The chemical problem at this site was a mixed surface: exposed aromatic and aliphatic side chains on a set of strands, with backbone groups open to hydrogen bonding and charged residues close by. A binder had to cover the nonpolar part while accommodating its polar neighbours. The target was a YbjQ family protein from Rhodococcus, or possibly one domain of it, and the binder was a 74-residue helical miniprotein. All structures and binding effects here were model predictions, and experiments might show otherwise.

Target sequence: MIIATTNDIPGARITQVFGQVFGLTVRSRNIGSSFGSMVKSVRGGELKGVTQLLHDARQEALQRLQAEAEAVGANAVIAFRFETNEYADSGVEVCAYGTAVTI

Starting binder: SEEETMTPAQFKRFKRNMKRQAKEILAALGGDGDDDDDDEFDDFFADLDDRETMSEEEMRKALRKMMKILRKRS

In the starting model, the binder's first helix lay along target Phe22, Leu24 and Val26, and paired its charges with Arg64 and Glu68 on a target helix. The binder's third helix crossed the strands, reaching target Gln20, Glu83, Tyr87 and Tyr97. Each step made substitutions in the current lead, initially this starting binder, and was judged against it.

For p.Gln10Ile + p.Phe14Tyr, predicted binding was much lower, and no reliable complex emerged. In the first helix, binder Gln10 had hydrogen-bonded to the backbone of target Phe18, while binder Phe14 rested on target Phe22. Isoleucine cannot make that side-chain bond, and tyrosine adds a hydroxyl to a nonpolar contact, so either could have been responsible.

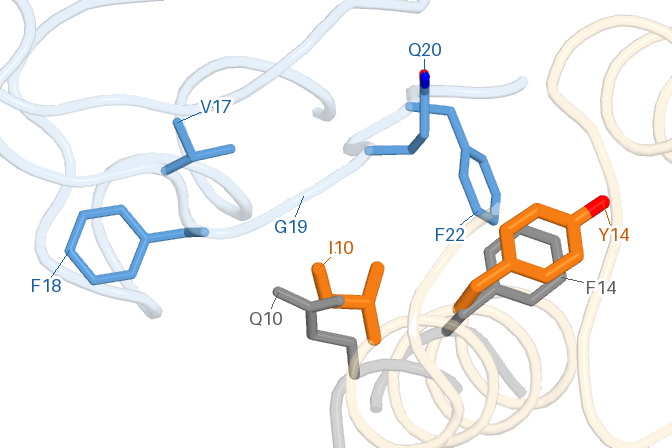
The p.Gln10Ile + p.Phe14Tyr substitutions near target Phe18, Gly19 and Phe22, with old side chains in gray, new ones in orange and target residues in blue. Here and below, any dashes link polar atoms that lie close in one sampled model; the text follows the consensus of the predictions, so the two can differ.

In terms of modelled binding, p.Ser55Asn left the binder about level with the current lead. Neither side chain held a steady contact with the target from this loop position, which probably explained the indifference. The substitution was not kept.

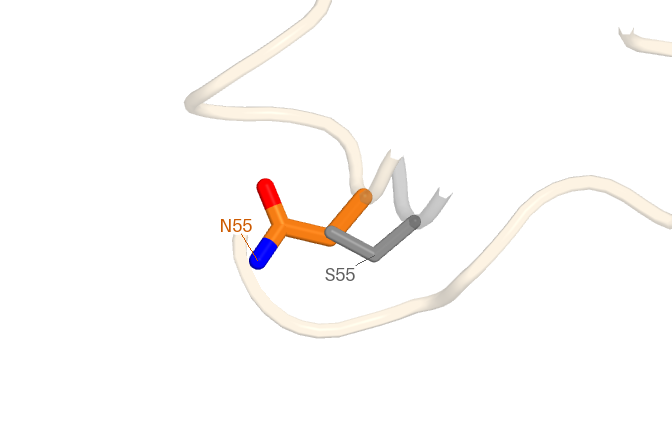
The p.Ser55Asn substitution, with no target residue close enough to draw.

In the p.Ile25Tyr variant, the predicted association was far weaker than in the current lead, and the binder could not be placed with confidence. Binder Ile25, on the first helix, had packed against target Leu24 and Val26. A long, flat phenol presumably fitted this aliphatic patch less well than a compact branched chain.

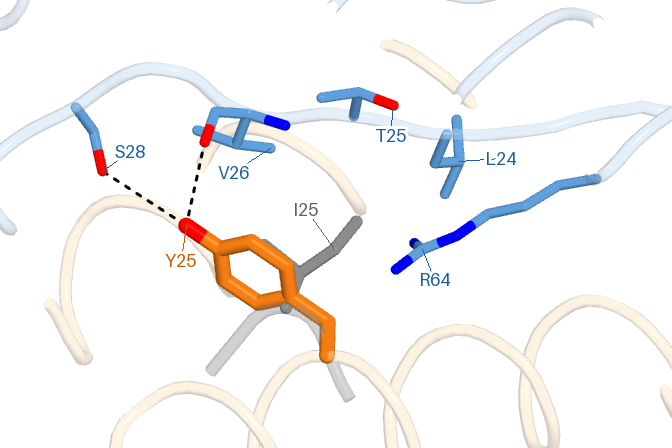
The p.Ile25Tyr substitution beside target Leu24, Thr25 and Val26.

Computed binding by the p.Met67Arg variant surpassed that of the current lead. From the third helix, binder Met67 had touched target Leu24 and Glu93. Arginine kept those contacts, reached target Cys95, formed salt bridges with target Glu83 and Glu93, and hydrogen-bonded to the Glu83 backbone. It apparently suited a boundary between nonpolar and acidic surface, with its aliphatic stem on one and its positive tip on the other. This variant became the current lead.

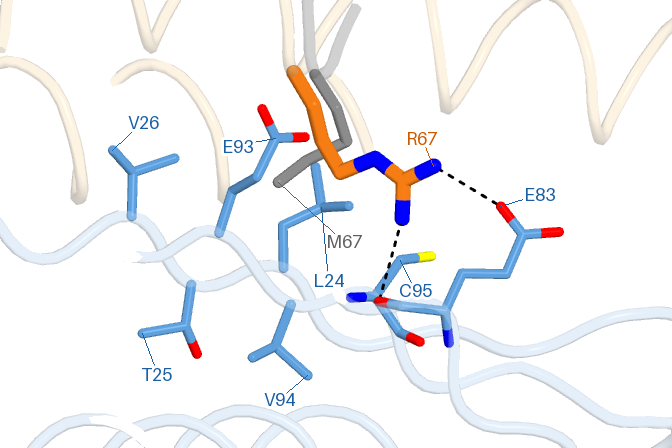
The p.Met67Arg substitution among target Leu24, Glu83, Glu93 and Cys95.

It seemed from the prediction that p.Asn17Trp + p.Met18Ala was highly unfavorable to binding, and no dependable pose was found. Both binder residues had packed on target Phe22 from the first helix, with Asn17 also touching target Glu68. Tryptophan may have crowded that space, or alanine may have left the ring poorly covered.

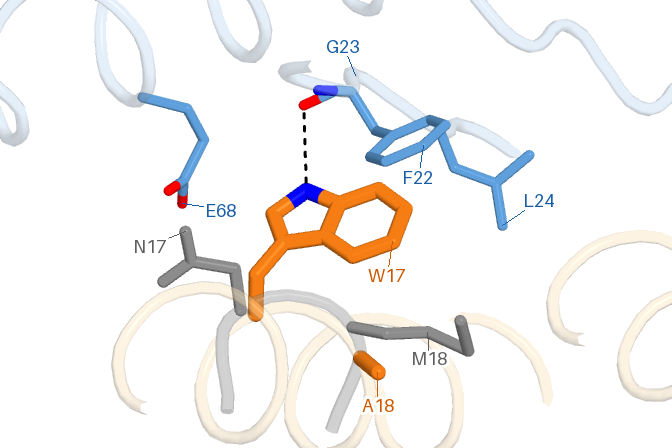
The p.Asn17Trp + p.Met18Ala substitutions near target Phe22, Leu24 and Glu68.

The p.Ile25Thr variant was assessed next, and its predicted binding was much weaker, with its placement uncertain. Binder Ile25 had been lying across target Leu24, Thr25 and Val26. Threonine keeps the branching but is shorter and polar. Together with the tyrosine result, this suggested that both size and nonpolar character mattered here.

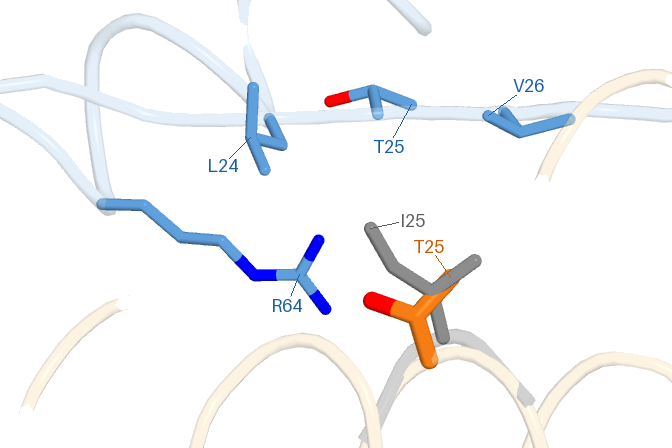
The p.Ile25Thr variant laid onto the earlier design's pose, beside target Leu24, Thr25 and Val26.

For p.Arg71Ala + p.Ser74Leu, predicted binding was higher. Alanine, late in the third helix, gave up the salt bridge from binder Arg71 to target Glu93 but still touched target Tyr87. At the binder's C-terminus, leucine traded the serine's hydrogen bond to Tyr87 for packing against target Val26, Ser28, Tyr87, Ser90 and Gly91. The wider coverage plausibly outweighed the lost polar bonds, although neither substitution was tested alone. Both were carried into the current lead.

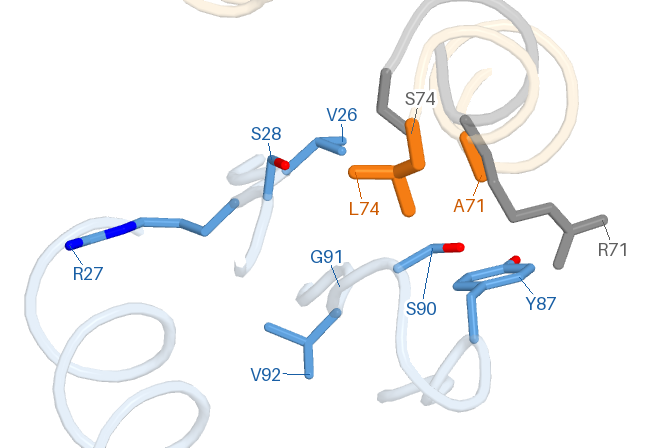
The p.Arg71Ala + p.Ser74Leu substitutions near target Val26, Ser28, Tyr87, Ser90 and Gly91.

With p.Lys68Arg, the binder was expected to bind roughly on par with the current lead. This third-helix position kept its positive charge and had no lasting target contact before or after. Lysine was retained.

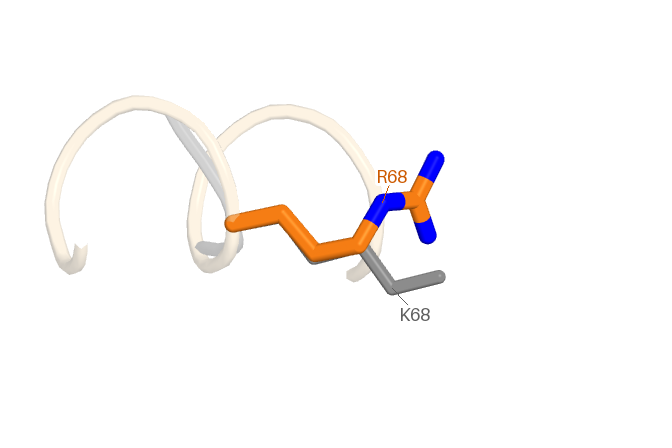
The p.Lys68Arg substitution, with no target residue within drawing range.

In the p.Arg13Gln + p.Phe14Trp + p.Arg20His + p.Arg67Asn variant, the modelled association was far weaker, and no trustworthy arrangement appeared. Binder Arg13 had bonded to the backbone of target Phe18 and touched target Val72. Binder Arg20 had paired with target Glu68, and binder Arg67 with target Glu83 and Glu93. Shorter, largely neutral replacements probably could not sustain those interactions, and the larger ring at binder position 14, beside target Phe22, was a further suspect.

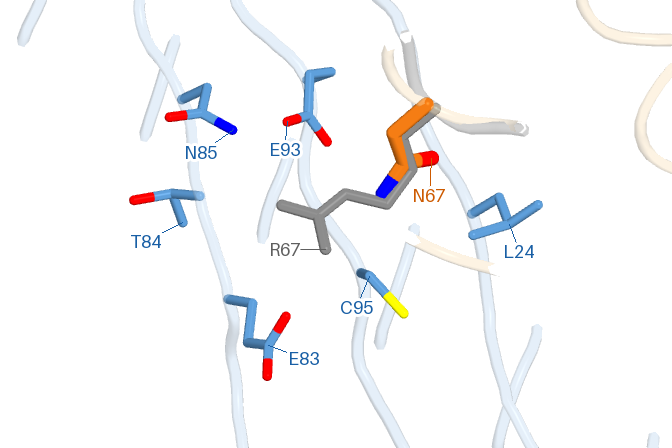
The p.Arg67Asn substitution near target Leu24, Glu83, Glu93 and Cys95, with the variant laid onto the earlier design's pose.

Predicted binding by the p.Gln10Trp + p.Asn17Tyr variant trailed the current lead by a wide margin, and its docking was unresolved. Aromatic rings replaced the binder amide that bonded to the backbone of target Phe18 and the one lying against target Phe22 and Glu68. Added bulk at either place may have held the first helix off the surface.

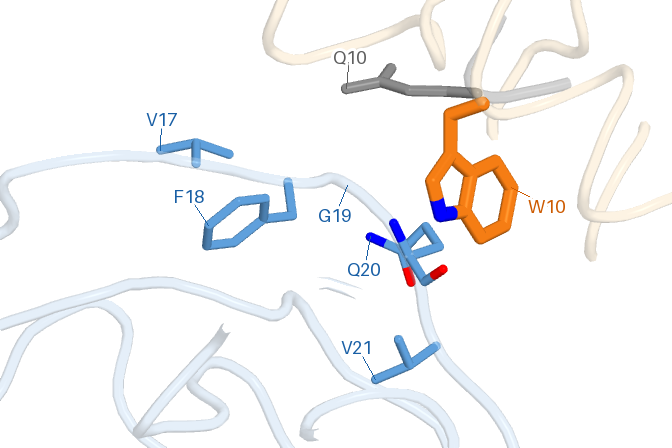
The p.Gln10Trp substitution near target Val17, Phe18 and Gly19, with the variant superposed on the earlier design's pose.

Placed in the current lead, p.Asn17Ala + p.Ile25Thr appeared very unfavorable to predicted binding, leaving no credible pose. The substitutions shortened the binder side chains facing target Phe22 and Glu68 and the Leu24 to Val26 stretch. Threonine had already caused a large drop alone, so this step said little about the alanine.

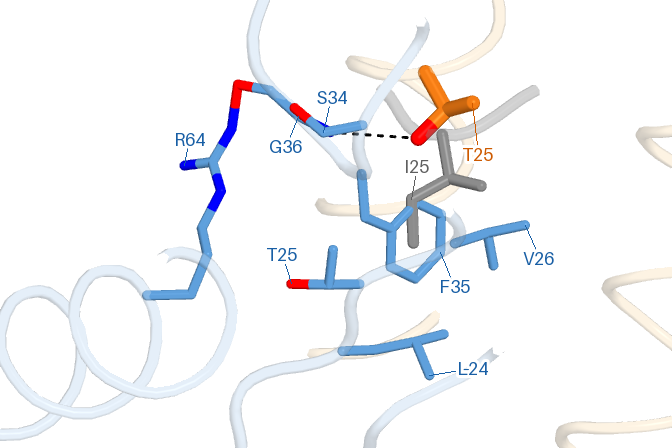
The p.Ile25Thr substitution with target Leu24, Thr25, Val26 and Arg64.

When the p.Asn17Phe + p.Leu74Gln variant was assessed, its computed binding was far weaker and its position could not be settled. Another ring had been introduced at binder position 17, next to target Phe22 and Glu68, while a polar amide replaced the leucine nestled by target Val26 and Tyr87. Crowding and lost nonpolar packing were both plausible causes.

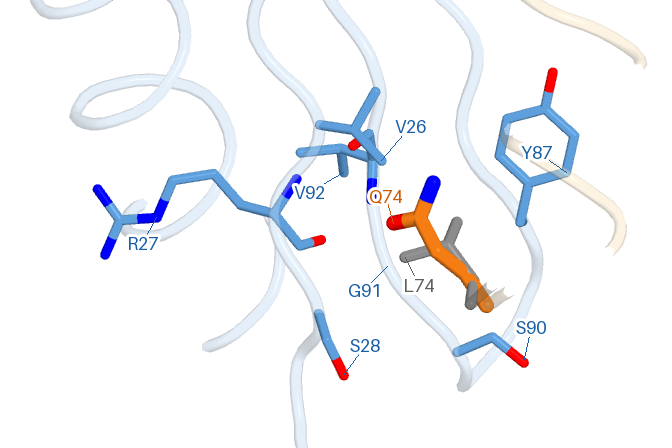
The p.Leu74Gln substitution near target Val26, Ser28 and Tyr87, with the variant laid onto the earlier design's pose.

For p.Glu2Asp + p.Phe14Trp + p.Asn17Ala + p.Leu70Ala, expected binding was sharply lower, without a well-defined complex. Binder Glu2, in the opening loop, had no steady contact to lose. The other substitutions reshaped the packing around target Phe22 and trimmed the third-helix leucine that covered target Val26. Their individual effects could not be separated.

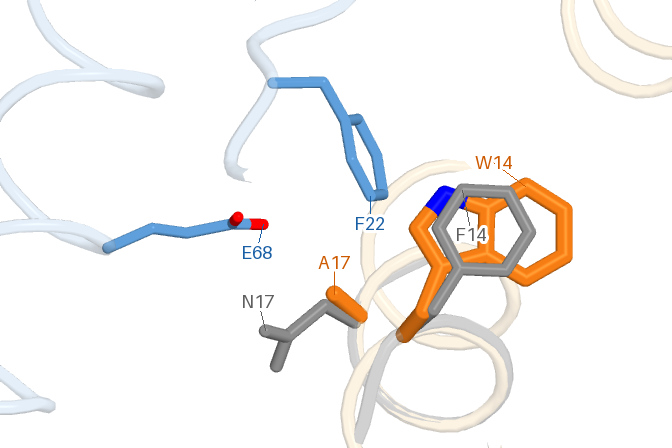
The p.Phe14Trp + p.Asn17Ala substitutions near target Phe22 and Glu68, with the variant placed on the earlier design's pose.

In terms of predicted binding, p.Ile25Trp + p.Ala71Arg made the binder markedly inferior to the current lead. Tryptophan kept the isoleucine's partners, hydrogen-bonded to the backbone of target Leu24 and reached target Glu60 and Arg64. Arginine regained the salt bridge to target Glu93 and bonded to target Tyr87. Elsewhere, contacts shifted: binder Phe14 gained target Gln20, but binder Gln21 lost its packing on target Arg64, and binder Leu70 left target Val26. The larger side chains may have displaced the helices, though the contacts alone did not explain so large a drop.

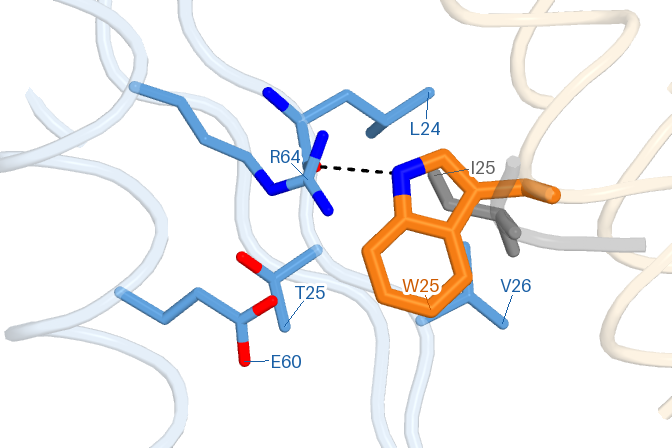
The p.Ile25Trp substitution among target Leu24, Thr25, Val26, Glu60 and Arg64.

In the p.Glu24Arg + p.Leu70Met + p.Ala71Phe + p.Leu74Ala variant, the computed association was much weaker, and the binding mode was unclear. Binder Glu24 had formed a salt bridge with target Arg64 from the first helix, so the reversal would have brought like charges together. The other substitutions remade the binder's C-terminal packing on target Val26 and Tyr87. Either disturbance might have sufficed.

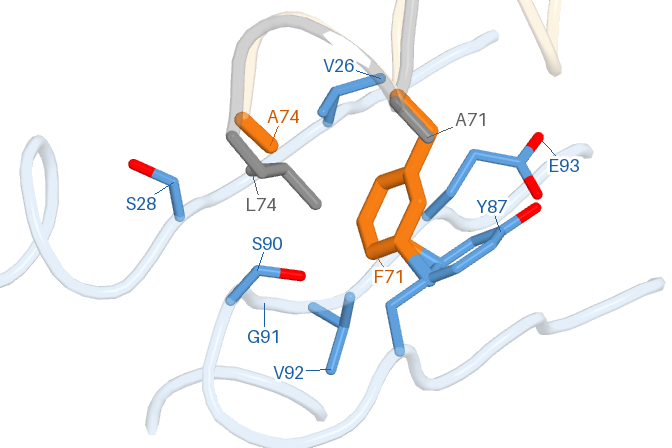
The p.Ala71Phe + p.Leu74Ala substitutions near target Val26, Ser28, Tyr87 and Glu93.

Modelled binding by the p.Asn17Ser + p.Arg67Met + p.Ala71Arg + p.Leu74Gln variant fell far behind that of the current lead. Serine stayed against target Phe22 and hydrogen-bonded to target Glu68. Methionine packed on target Leu24, Val26, Glu93 and Val94 but could not keep the salt bridges, and the restored binder Arg71 only packed on target Tyr87. Glutamine exchanged the leucine's broad packing for a hydrogen bond to target Ser28. The loss probably reflected the undoing of both earlier gains.

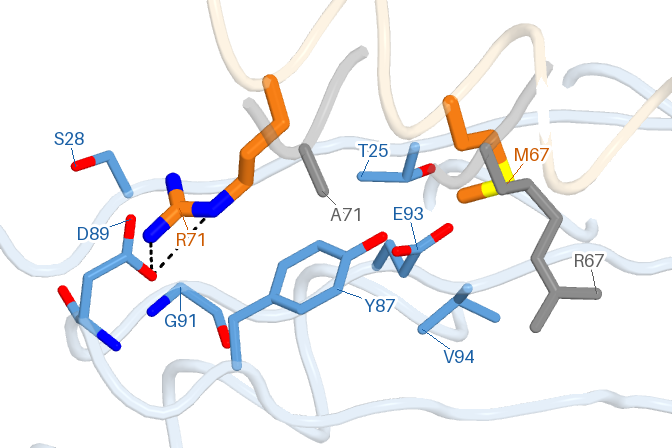
The p.Arg67Met + p.Ala71Arg substitutions near target Tyr87, Glu93 and Val94.

The prediction indicated that p.Gln10Glu + p.Asn17Ala + p.Asp39Ala + p.Glu56Leu was strongly unfavorable to binding, and no secure placement resulted. Unlike binder Gln10, a glutamate cannot donate a side-chain hydrogen bond to the backbone of target Phe18. Leucine likewise removed the group by which binder Glu56, early in the third helix, had bonded to target Gln20. These seemed likelier causes than trimming binder Asn17 or Asp39, the latter a second-helix residue without steady target contact, but none was isolated.

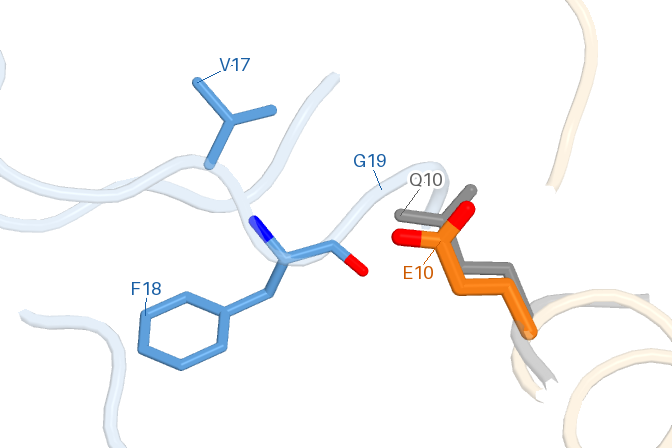
The p.Gln10Glu substitution beside target Val17, Phe18 and Gly19, with the variant laid onto the earlier design's pose.

The p.Asn17Ala + p.Ala28Arg + p.Glu56Asn + p.Leu63Ala variant was then assessed, and its predicted binding was stronger than that of the current lead. Binder Ala28, on the first helix, had made no steady contact. Arginine there formed a salt bridge with target Glu60 and hydrogen-bonded to target Thr25 and the Val26 backbone, despite lying near the positive target Arg27 and Arg64. Binder Ala17 still packed on target Phe22 and Glu68, and binder Asn56 held target Gln20 through packing and a backbone hydrogen bond.

Binder position 63, in the third helix, lost its contact with target Phe22 and only grazed target Leu24 and Cys95. Meanwhile, binder Met18 gained target Leu24, and binder Ile25 reached target Arg64. The new arginine was an attractive explanation, but credit belonged to the set, and all four substitutions were kept. Alanine at position 17 was evidently tolerable in this setting.

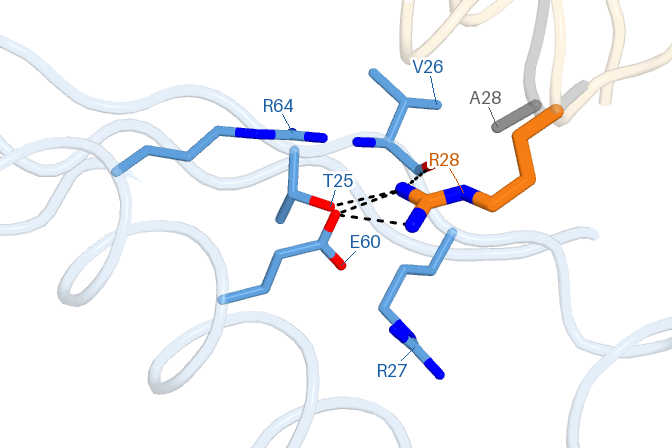
The p.Ala28Arg substitution among target Thr25, Val26, Arg27, Glu60 and Arg64.

That variant was the best design overall, with a confidently modelled interface and far better predicted binding than the start. It carried p.Asn17Ala + p.Ala28Arg + p.Glu56Asn + p.Leu63Ala + p.Met67Arg + p.Arg71Ala + p.Ser74Leu.

Final binder: SEEETMTPAQFKRFKRAMKRQAKEILARLGGDGDDDDDDEFDDFFADLDDRETMSNEEMRKAARKMRKILAKRL

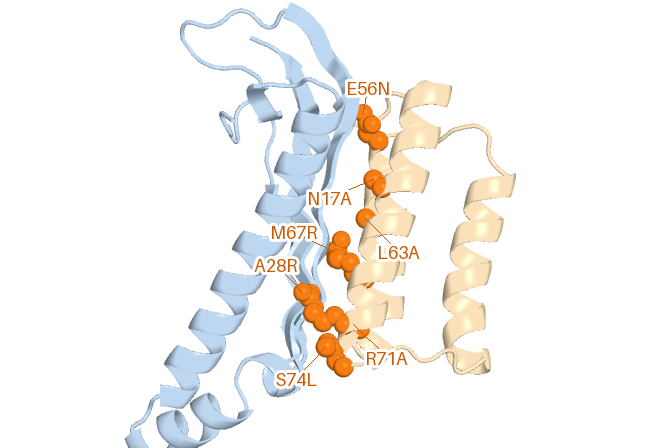
The whole final complex, with the target in pale blue, the binder in pale orange and side chains that differ from the start as orange spheres.

The predictions favored close nonpolar packing bordered by matched charges. Binder Phe14 and Met18 covered target Phe22, binder Ile25 and Leu70 lay on the Leu24 to Val26 stretch, and binder Leu74 sat by target Val26 and Tyr87. Binder Gln10, Arg13 and Gln21 supplied hydrogen bonds to the target backbone. Around that centre, the preferred design set binder Arg20 against target Glu68, binder Glu24 against target Arg64, binder Arg28 against target Glu60, and binder Arg64 against target Glu83. The clearest single gain came from binder Arg67, which spanned target Leu24, Glu83 and Glu93.

The predictions argued most directly against an aromatic or small polar replacement for binder Ile25. With less certainty, since these substitutions came in combinations, they also disfavored replacing binder Gln10 or Phe14, putting a ring at position 17, reversing the charge at 24, enlarging Ala71, and making position 74 small or polar. Conservative changes away from the interface made little difference. The modelled target favored compact side chains over its nonpolar strands and long arginines where its carboxylates were within reach.